The target is a PLD phosphodiesterase domain-containing protein from Hydrogenothermaceae, and the binder is a small designed protein.

Target sequence: MSKDKIMILSSGDILVEKGIISIESKLLEMLDQTEHDLYIMMYTVSSKPDNFWTKLEELLMKKIGVHFTLESSVKHSNKAIEILKKLDRYDNFNLYFHSGDSPLHAKLIVSDGKRAILGSANISGGGLVQNHEIAVYIEGDKAWTLKNIAKRLIKNL

Starting binder sequence: MSLEEQLEELARTPKFQGKLGLAMNLYRNLRDGDDDDDDVDVTPESIFDYLAEYLEKVDPELGAKFRAFTASTDADEVFEGNIERLLRIARNR

Structure prediction before any mutation:
């Protein structure tokens, strides 16, 4: 039997209920728990929510490796790109752009190969807070598998 | 080694590929007139400065060559004639 812990997450006022943890809340908690590395695969990003970007920089200041893969065929706002430029000054921040015939449409965040969030939500004010989104939080062996998938994508870019 | 040859060699590294990607995203926003930016003042000069800062860390002489090149060359030519080519090299590994 699998030993993985699985938790359903949501965003948006219709979908968030008593007893269901928000995607943003769990993501910020997962960032606080990160000690070794963080792998991110996203279709789009925006400059919001501010707390995500602040915590991400705190990880970089602790010398934690961050691997951020983003789709190049979609337009990213100047505000989001300026944040990424700031983070890219850290030697342990690794930014990758996917390009090709089919877009990278995954929304995946993996912490230490031990914890992961995946689902419909991009890192944006819409995806993490306002939109009606569903995601799963996974703790255990499947998070390690998801890290390896992210690494395989980076290797083949 | 020429500036072009040095940039091509560096474009095979993931770190520089990421910086080229950021630079091209900003350039496309400028070119297309898409502006979501009350707080952000993006110019070709600011994008070149971002790239030059990294190149100076690699080799001060390389950074100086790049700054001289961008100062003497039309910005659209740098992006469309040079940087896009470097990104094509990155894709062909």
């Amino acid at each position: 039997m699998s030993k993985d812990k699985i938790m359903i997450l949501s965003s948006g006022d219709i979908l968030v209920e008593k007893g269901i943890i928000s995607i943003e809340s769990k993501l910020l908690e997962m960032l606080d728990q990160t000690e070794h590395d963080l792998y991110i695969m996203m279709y789009t990003v925006s400059s919001k929510p501010d707390n995500f970007w602040t915590k991400l920089e705190e990880l970089l200041m602790k010398k934690i490796g961050v691997h951020f893969t983003l789709e190049s065929s979609v337009k990213h706002s100047n505000k989001a790109i300026e944040i990424l430029k700031k983070l890219d000054r850290y030697d342990n921040f690794n930014l990758y752009f996917h390009s090709g015939d089919s877009p990278l449409h995954a929304k995946l965040i993996v912490s230490d190969g031990k914890r992961a969030i995946l689902g419909s939500a991009n890192i944006s004010g819409g995806g993490l807070v306002q939109n009606h989104e569903i995601a799963v939080y996974i703790e255990g062996d499947k998070a390690w598998t998801l890290k390896n998938i992210a690494k395989r994508l980076i290797k083949n870019l | 080694m020429s500036l072009e040859e040095q940039l091509e060699e560096l474009a095979r590294t993931p770190k520089f590929q990421g910086k080229l990607g950021l630079a091209m995203n900003l350039y496309r926003n400028l070119r297309d007139g898409d502006d979501d930016d009350d707080d952000v003042d993006v110019t070709p000069e600011s994008i070149f400065d971002y790239l030059a800062e990294y190149l100076e860390k690699v080799d001060p002489e390389l950074g100086a060559k790049f700054r001289a090149f961008t100062a003497s060359t039309d910005a659209d030519e740098v992006f469309e004639g040079n940087i896009e080519r470097l990104l094509r090299i990155a894709r062909n590994r």

Every structure and every binding effect described here was computed, and none was measured in a laboratory.

The first round paired two swaps in the binder, leucine 22 to glycine and aspartate 36 to asparagine. The double variant should bind the target less tightly than the starting design, which stayed the working design. Leu22 sits on the binder's second helix, where its side chain lay against the target's Ile81, Leu84, Lys85, Asp88, Leu95 and Phe97. Gly22 only grazed Ile81 and Phe97. Asp36, in the loop after that helix, had no steady contact with the target, and neither did its replacement. The likely reason for the predicted loss is that glycine has no side chain to cover this mostly greasy patch, although the two swaps were never separated.

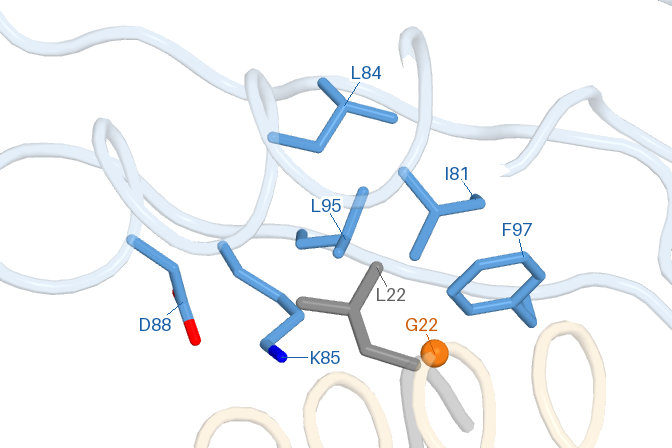
Close-up of leucine 22 to glycine, with the old side chain in gray, the new one in orange and the target's Ile81, Leu84, Lys85, Asp88, Leu95 and Phe97 in blue. These views use one predicted model apiece and draw its polar contacts as dashes; the text follows the consensus of the predictions, so the two can differ.

The second round made a single swap, asparagine 25 to methionine, also on the binder's second helix. Recognition of the target was predicted to be improved over the starting design, so Met25 was carried forward. Asn25 had rested on the target's Ile81 alone, whereas Met25 reached His76, Ile81 and Phe97. Elsewhere, the binder's Lys57 picked up a salt bridge with the target's Asp91, while its Val40 let go of Asn78. A longer, less polar side chain probably suits this spot because Ile81 and Phe97 offer it a greasy surface.

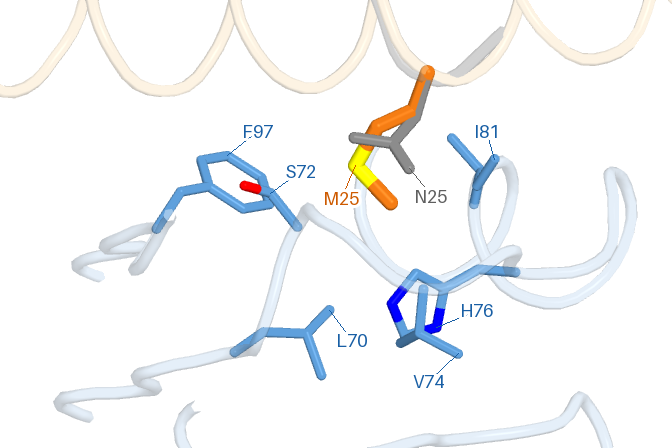
Close-up of asparagine 25 to methionine, with the target's Leu70, Ser72, Val74, His76, Ile81 and Phe97.

Next, leucine 22 to proline was combined with aspartate 39 to proline. In simulations of the complex, this variant was predicted to bind far less favorably than the working design, and both swaps were dropped. Pro22 still touched the target's Lys85, Leu95 and Phe97 but lost Ile81 and Leu84. Asp39, in the loop following the second helix, had formed a salt bridge with the target's Lys79, and Pro39 made no steady contact at all. Met25 gained some packing on Ser72. The predicted drop may reflect both the thinner cover over the greasy patch and the missing charge pair, and the round can't say how much each mattered.

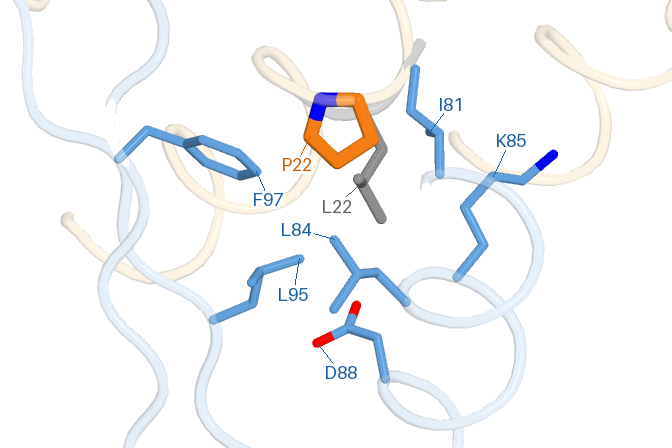
Close-up of leucine 22 to proline, with the target's Ile81, Leu84, Lys85, Asp88, Leu95 and Phe97.

The following round tested tyrosine 50 to histidine on the binder's third helix. This variant should bind the target about as well as the working design, which was therefore kept. Tyr50 packed against the target's Lys85 and hydrogen-bonded to Asp88, and His50 did both as well. Small changes nearby went in both directions: the binder's Leu22 and Val40 gained contacts with Asp88 and Asn78, and Leu26 lost one with Lys85. Histidine is also a flat aromatic ring with polar nitrogens, which would explain why so little changed.

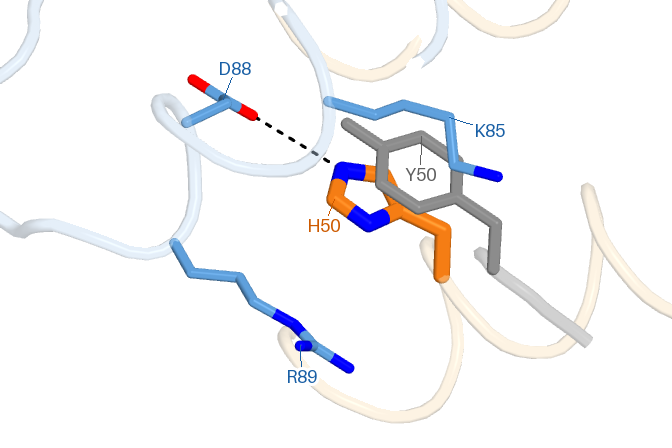
Close-up of tyrosine 50 to histidine, with the target's Lys85, Asp88 and Arg89.

Then came two neighboring swaps on the second helix, arginine 28 to lysine and asparagine 29 to serine. Recognition of the target was predicted to be much poorer than in the working design, so neither was kept. Arg28 had only grazed the target's Ser72, and Lys28 lost even that. Asn29 had made two hydrogen bonds through its side chain, one to the backbone of His76 and one to Asn78, and Ser29 kept only the second. The binder's Met25, Leu26 and Asp34 also lost packing on Ile81, Asn78 and Lys75 respectively, while Met25 gained some on Ser72. Serine's shorter side chain probably can't serve both partners at once, but the pairing leaves the blame shared.

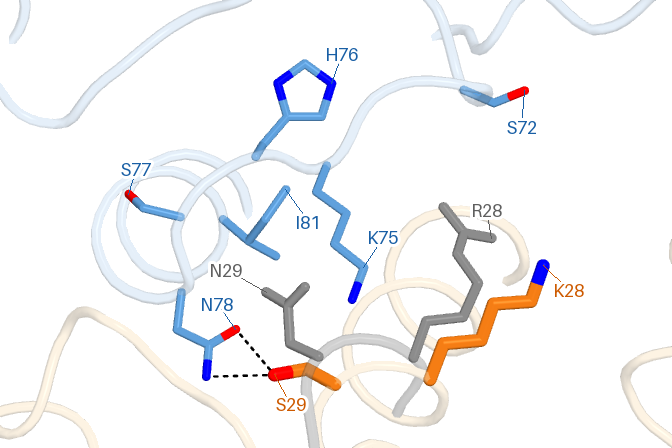
Close-up of asparagine 29 to serine and arginine 28 to lysine, with the target's Ser72, Lys75, His76, Ser77, Asn78 and Ile81.

Leucine 26 to arginine was tried alone, one helical turn along from Leu22. In simulations of the complex, it was predicted to bind less favorably than the working design and was set aside. Leu26 had packed on the target's Asn78, Ile81 and Lys85. Arg26 kept Ile81 and won a salt bridge with Glu82, but it gave up Asn78 and brought its positive charge close to Lys85. That repulsion probably offset much of what the new salt bridge offered.

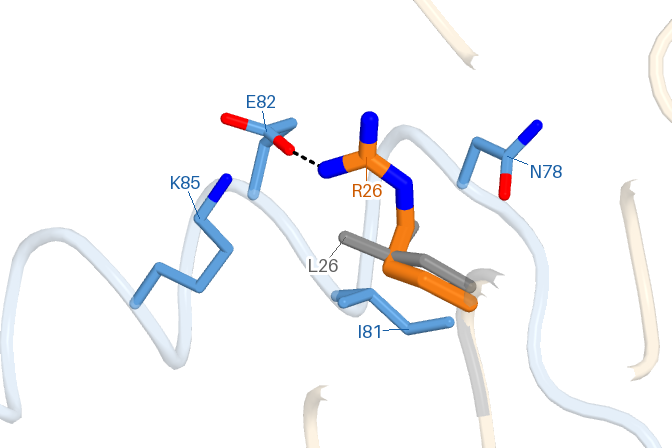
Close-up of leucine 26 to arginine, with the target's Asn78, Ile81, Glu82 and Lys85.

Arginine 28 to glutamine was then joined with arginine 91 to serine, the latter on the binder's fifth helix. The pair should bind the target about as well as the working design, so nothing was carried forward. In the working design both arginines did little, Arg28 brushing the target's Ser72 and Arg91 brushing Ser99, and both replacements lost those touches. With so little contact to lose, a flat result is unsurprising. It also hints that asparagine 29 to serine did more of the earlier damage than the change at position 28, though lysine and glutamine are different tests.

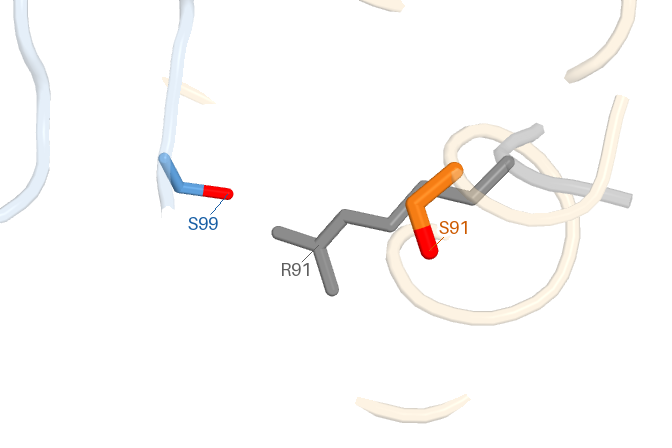
Close-up of arginine 91 to serine, with the target's Ser99.

The next swap, glycine 18 to tyrosine, placed a large ring near the start of the second helix. Recognition of the target was predicted to be far poorer than in the working design, and Gly18 stayed. It had barely met the target's Leu95 and Phe97, while Tyr18 packed on Asn94 and Leu95. Val40 also regained Asn78, but the salt bridge between the binder's Lys57 and the target's Asp91 disappeared. The contacts alone don't account for so large a drop. One possibility is that the ring is simply too big for this place.

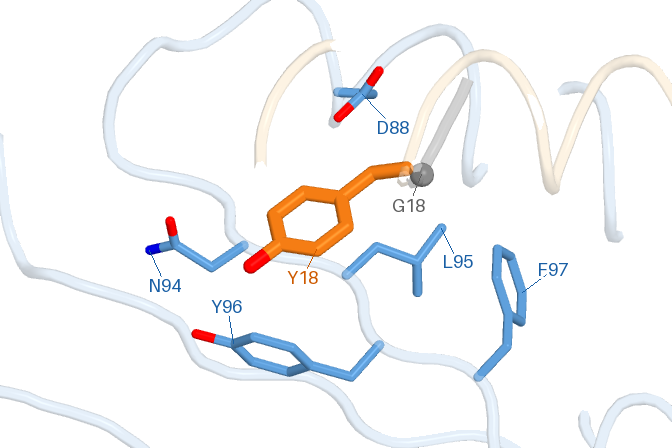
Close-up of glycine 18 to tyrosine, with the target's Asp88, Asn94, Leu95, Tyr96 and Phe97.

Methionine 25 to threonine and tyrosine 50 to glutamate were tried together. In simulations of the complex, this variant was predicted to bind less favorably than the working design, and both were rejected. Thr25 still touched the target's His76 and Ile81 but no longer reached Phe97. Glu50 kept its packing on Lys85 and exchanged the hydrogen bond to Asp88 for a salt bridge with Arg89. The Lys57 salt bridge with Asp91 was lost again, and Leu22 traded Leu84 for Asp88, while Val40 gained Asn78. Threonine's shorter side chain covers less greasy surface than methionine's, which may be part of the cost, but Glu50 could have contributed too.

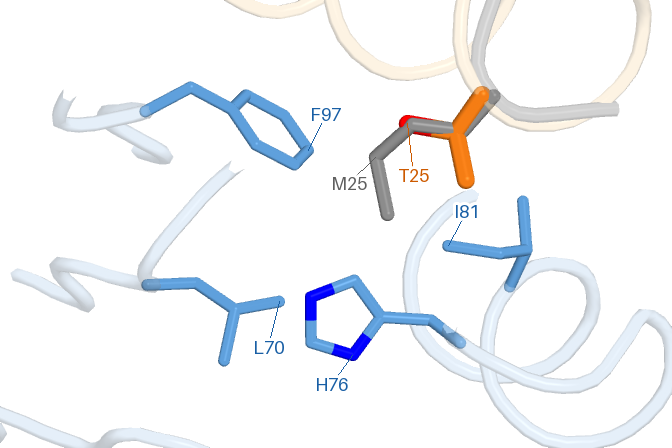
Close-up of methionine 25 to threonine, with the target's Leu70, His76, Ile81 and Phe97.

Another pair followed: glycine 21 to asparagine on the second helix and aspartate 74 to proline in a loop elsewhere. This variant should bind the target more tightly than the working design, and both swaps were carried forward. Gly21 had only skimmed the target's Phe97, while Asn21 packed against it. Position 74 had no steady contact before or after. Val40 also settled on the target's Asn78. The extra side chain over Phe97 is the most visible gain, but proline 74 may have helped in a way the contacts don't show.

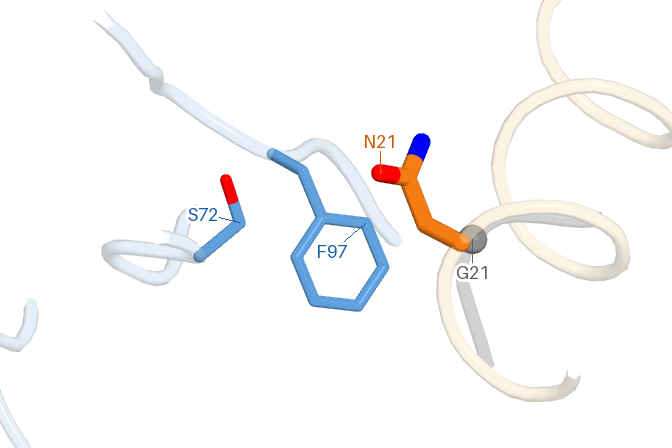
Close-up of glycine 21 to asparagine, with the target's Ser72 and Phe97.

Aspartate 37 to tyrosine altered the acidic loop after the second helix. Recognition of the target was predicted to be poorer than in the working design, so Asp37 remained. Its side chain had hydrogen-bonded to the backbone of the target's Lys79 and packed on that residue. Tyr37 moved its contact to Asn78 and lost Lys79. Trading a negative charge beside a lysine for a neutral ring probably cost more than the new packing returned.

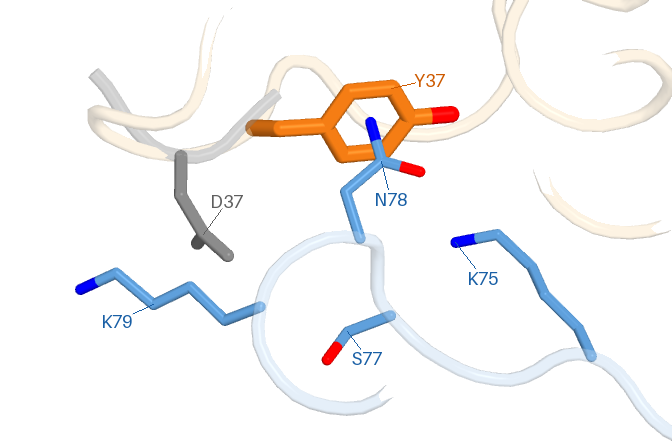
Close-up of aspartate 37 to tyrosine, with the target's Lys75, Ser77, Asn78 and Lys79.

Two acidic residues were changed next, aspartate 34 to asparagine in that loop and glutamate 53 to lysine on the third helix. In simulations of the complex, the variant was predicted to bind about as favorably as the working design, which was left unchanged. Asp34 had packed on and formed a salt bridge with the target's Lys75, and Asn34 barely touched it. Glu53 had a salt bridge with the target's Arg89, and Lys53 had no steady contact. Salt bridges in water-exposed places often add little net binding, which may be why losing two made no clear difference.

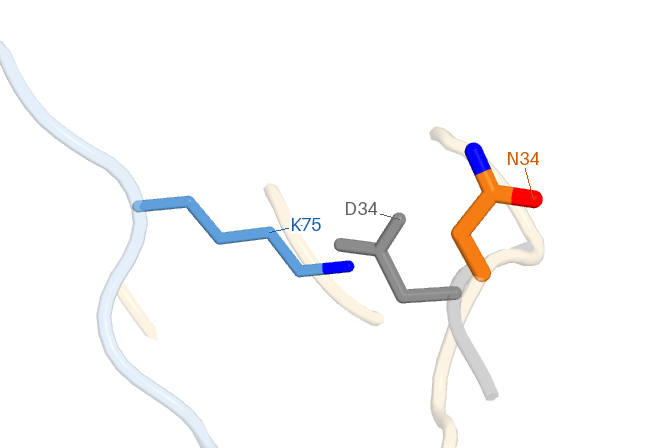
Close-up of aspartate 34 to asparagine, with the target's Lys75.

Aspartate 36 to glycine was combined with glutamate 53 to arginine. The variant should bind the target about as well as the working design, and neither swap was kept. Asp36 had just brushed the target's Asn78, and Gly36 lost that touch while the binder's neighboring Asp35 took up packing there. Arg53, like Lys53 before it, lost the salt bridge with Arg89. This again suggests that Glu53's charge pair contributes little.

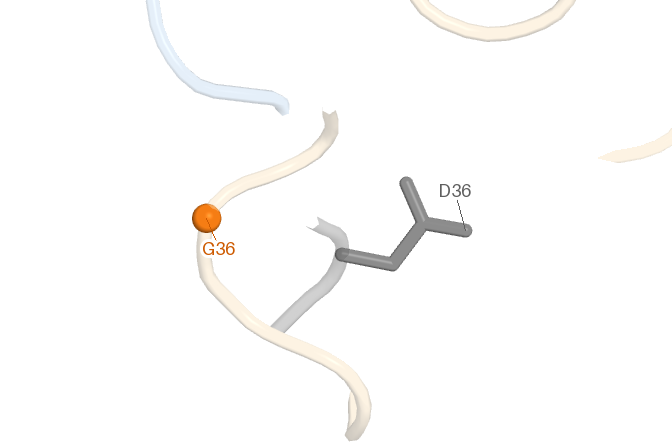
Close-up of aspartate 36 to glycine, with the old binder laid onto the new pose and no target residue close enough to be drawn.

Asparagine 82 to threonine changed the fifth helix, away from the target. Recognition of the target was predicted to be equal to that of the working design, so Asn82 was retained. Neither side chain had a steady contact with the target, and the only difference was that the binder's Pro14 came to rest on Tyr96. A small polar swap outside the interface would be expected to matter little.

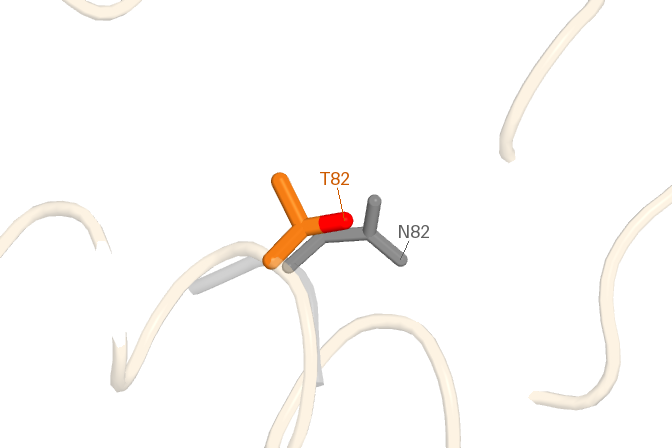
Close-up of asparagine 82 to threonine, with no target residue close enough to be drawn.

Position 22 came up again, with leucine 22 to glutamine alongside aspartate 36 to glutamate. In simulations of the complex, this variant was predicted to bind far less favorably than the working design, and both were discarded. The contacts would not have suggested it: Gln22 still packed on the target's Ile81, Leu84, Lys85, Leu95 and Phe97, and it added hydrogen bonds to the backbone of Lys85 and to Asp88. Glu36 merely lost a slight touch on Asn78. A plausible reason is the cost of burying a polar amide against a greasy surface, though the swap at 36 can't be ruled out.

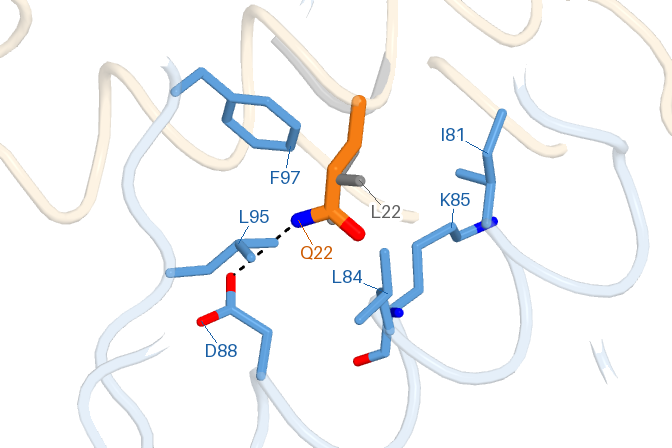
Close-up of leucine 22 to glutamine, with the target's Ile81, Leu84, Lys85, Asp88, Leu95 and Phe97.

Leucine 26 to phenylalanine was paired with aspartate 35 to asparagine. This variant should bind the target more tightly than the working design, and both swaps were adopted. Phe26 packed on the target's Asn78 and Ile81 but gave up Lys85, and position 35 had no steady contact either way. Around them, Pro14 packed on Tyr96, Arg28 hydrogen-bonded to the backbone of Ser72, and Val42 reached Glu82. Against that, Lys15 lost its salt bridge with Asp88 and its hydrogen bonds to the backbone of Asp88 and Tyr90. A broad aromatic ring probably suits the greasy face of Ile81, but Asn35 may share the credit.

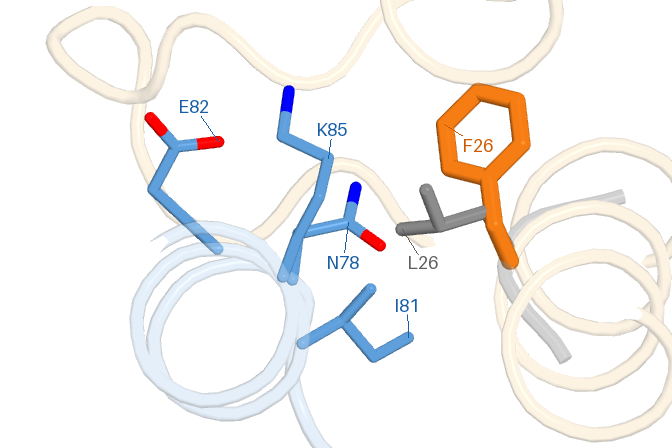
Close-up of leucine 26 to phenylalanine, with the target's Asn78, Ile81, Glu82 and Lys85.

That variant was the best design of the run. It carries Asn21, Met25, Phe26, Asn35 and Pro74, and it is predicted to bind far better than the starting design, through an interface modelled with confidence.

Final binder sequence: MSLEEQLEELARTPKFQGKLNLAMMFYRNLRDGDNDDDDVDVTPESIFDYLAEYLEKVDPELGAKFRAFTASTPADEVFEGNIERLLRIARNR

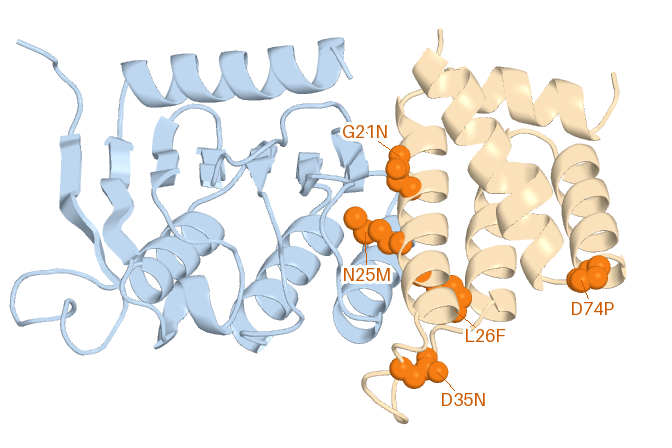
The whole final complex, with the target in pale blue, the binder in pale orange and the side chains that differ from the start as orange spheres.

What the predictions favor for this target is a binder helix with a greasy face, laid over Ile81, Leu84, Leu95 and Phe97. Position 22 is best left as leucine: glycine, proline and glutamine all came out worse, though each arrived with a second swap. Position 25 wants a long, nonpolar side chain, and methionine beat asparagine on its own. Position 26 also wants a greasy group, with phenylalanine favored in a paired swap and arginine, tested alone, disfavored near Lys85. Asparagine at 21 looks useful over Phe97, with the same caution about its partner, and position 18 should stay small.

Around that core, polar groups need to match their partners. Asn29 appears worth keeping for its bonds to His76 and Asn78, and Asp37 for its place beside Lys79. Position 50 accepts tyrosine or histidine, both of which pack on Lys85 and bond to Asp88. The charge pairs of Asp34 and Glu53 seem more expendable, since paired swaps that removed them changed little. Above all, the predictions warn against counting contacts: Tyr18 and Gln22 both gained some, and both variants fell far behind.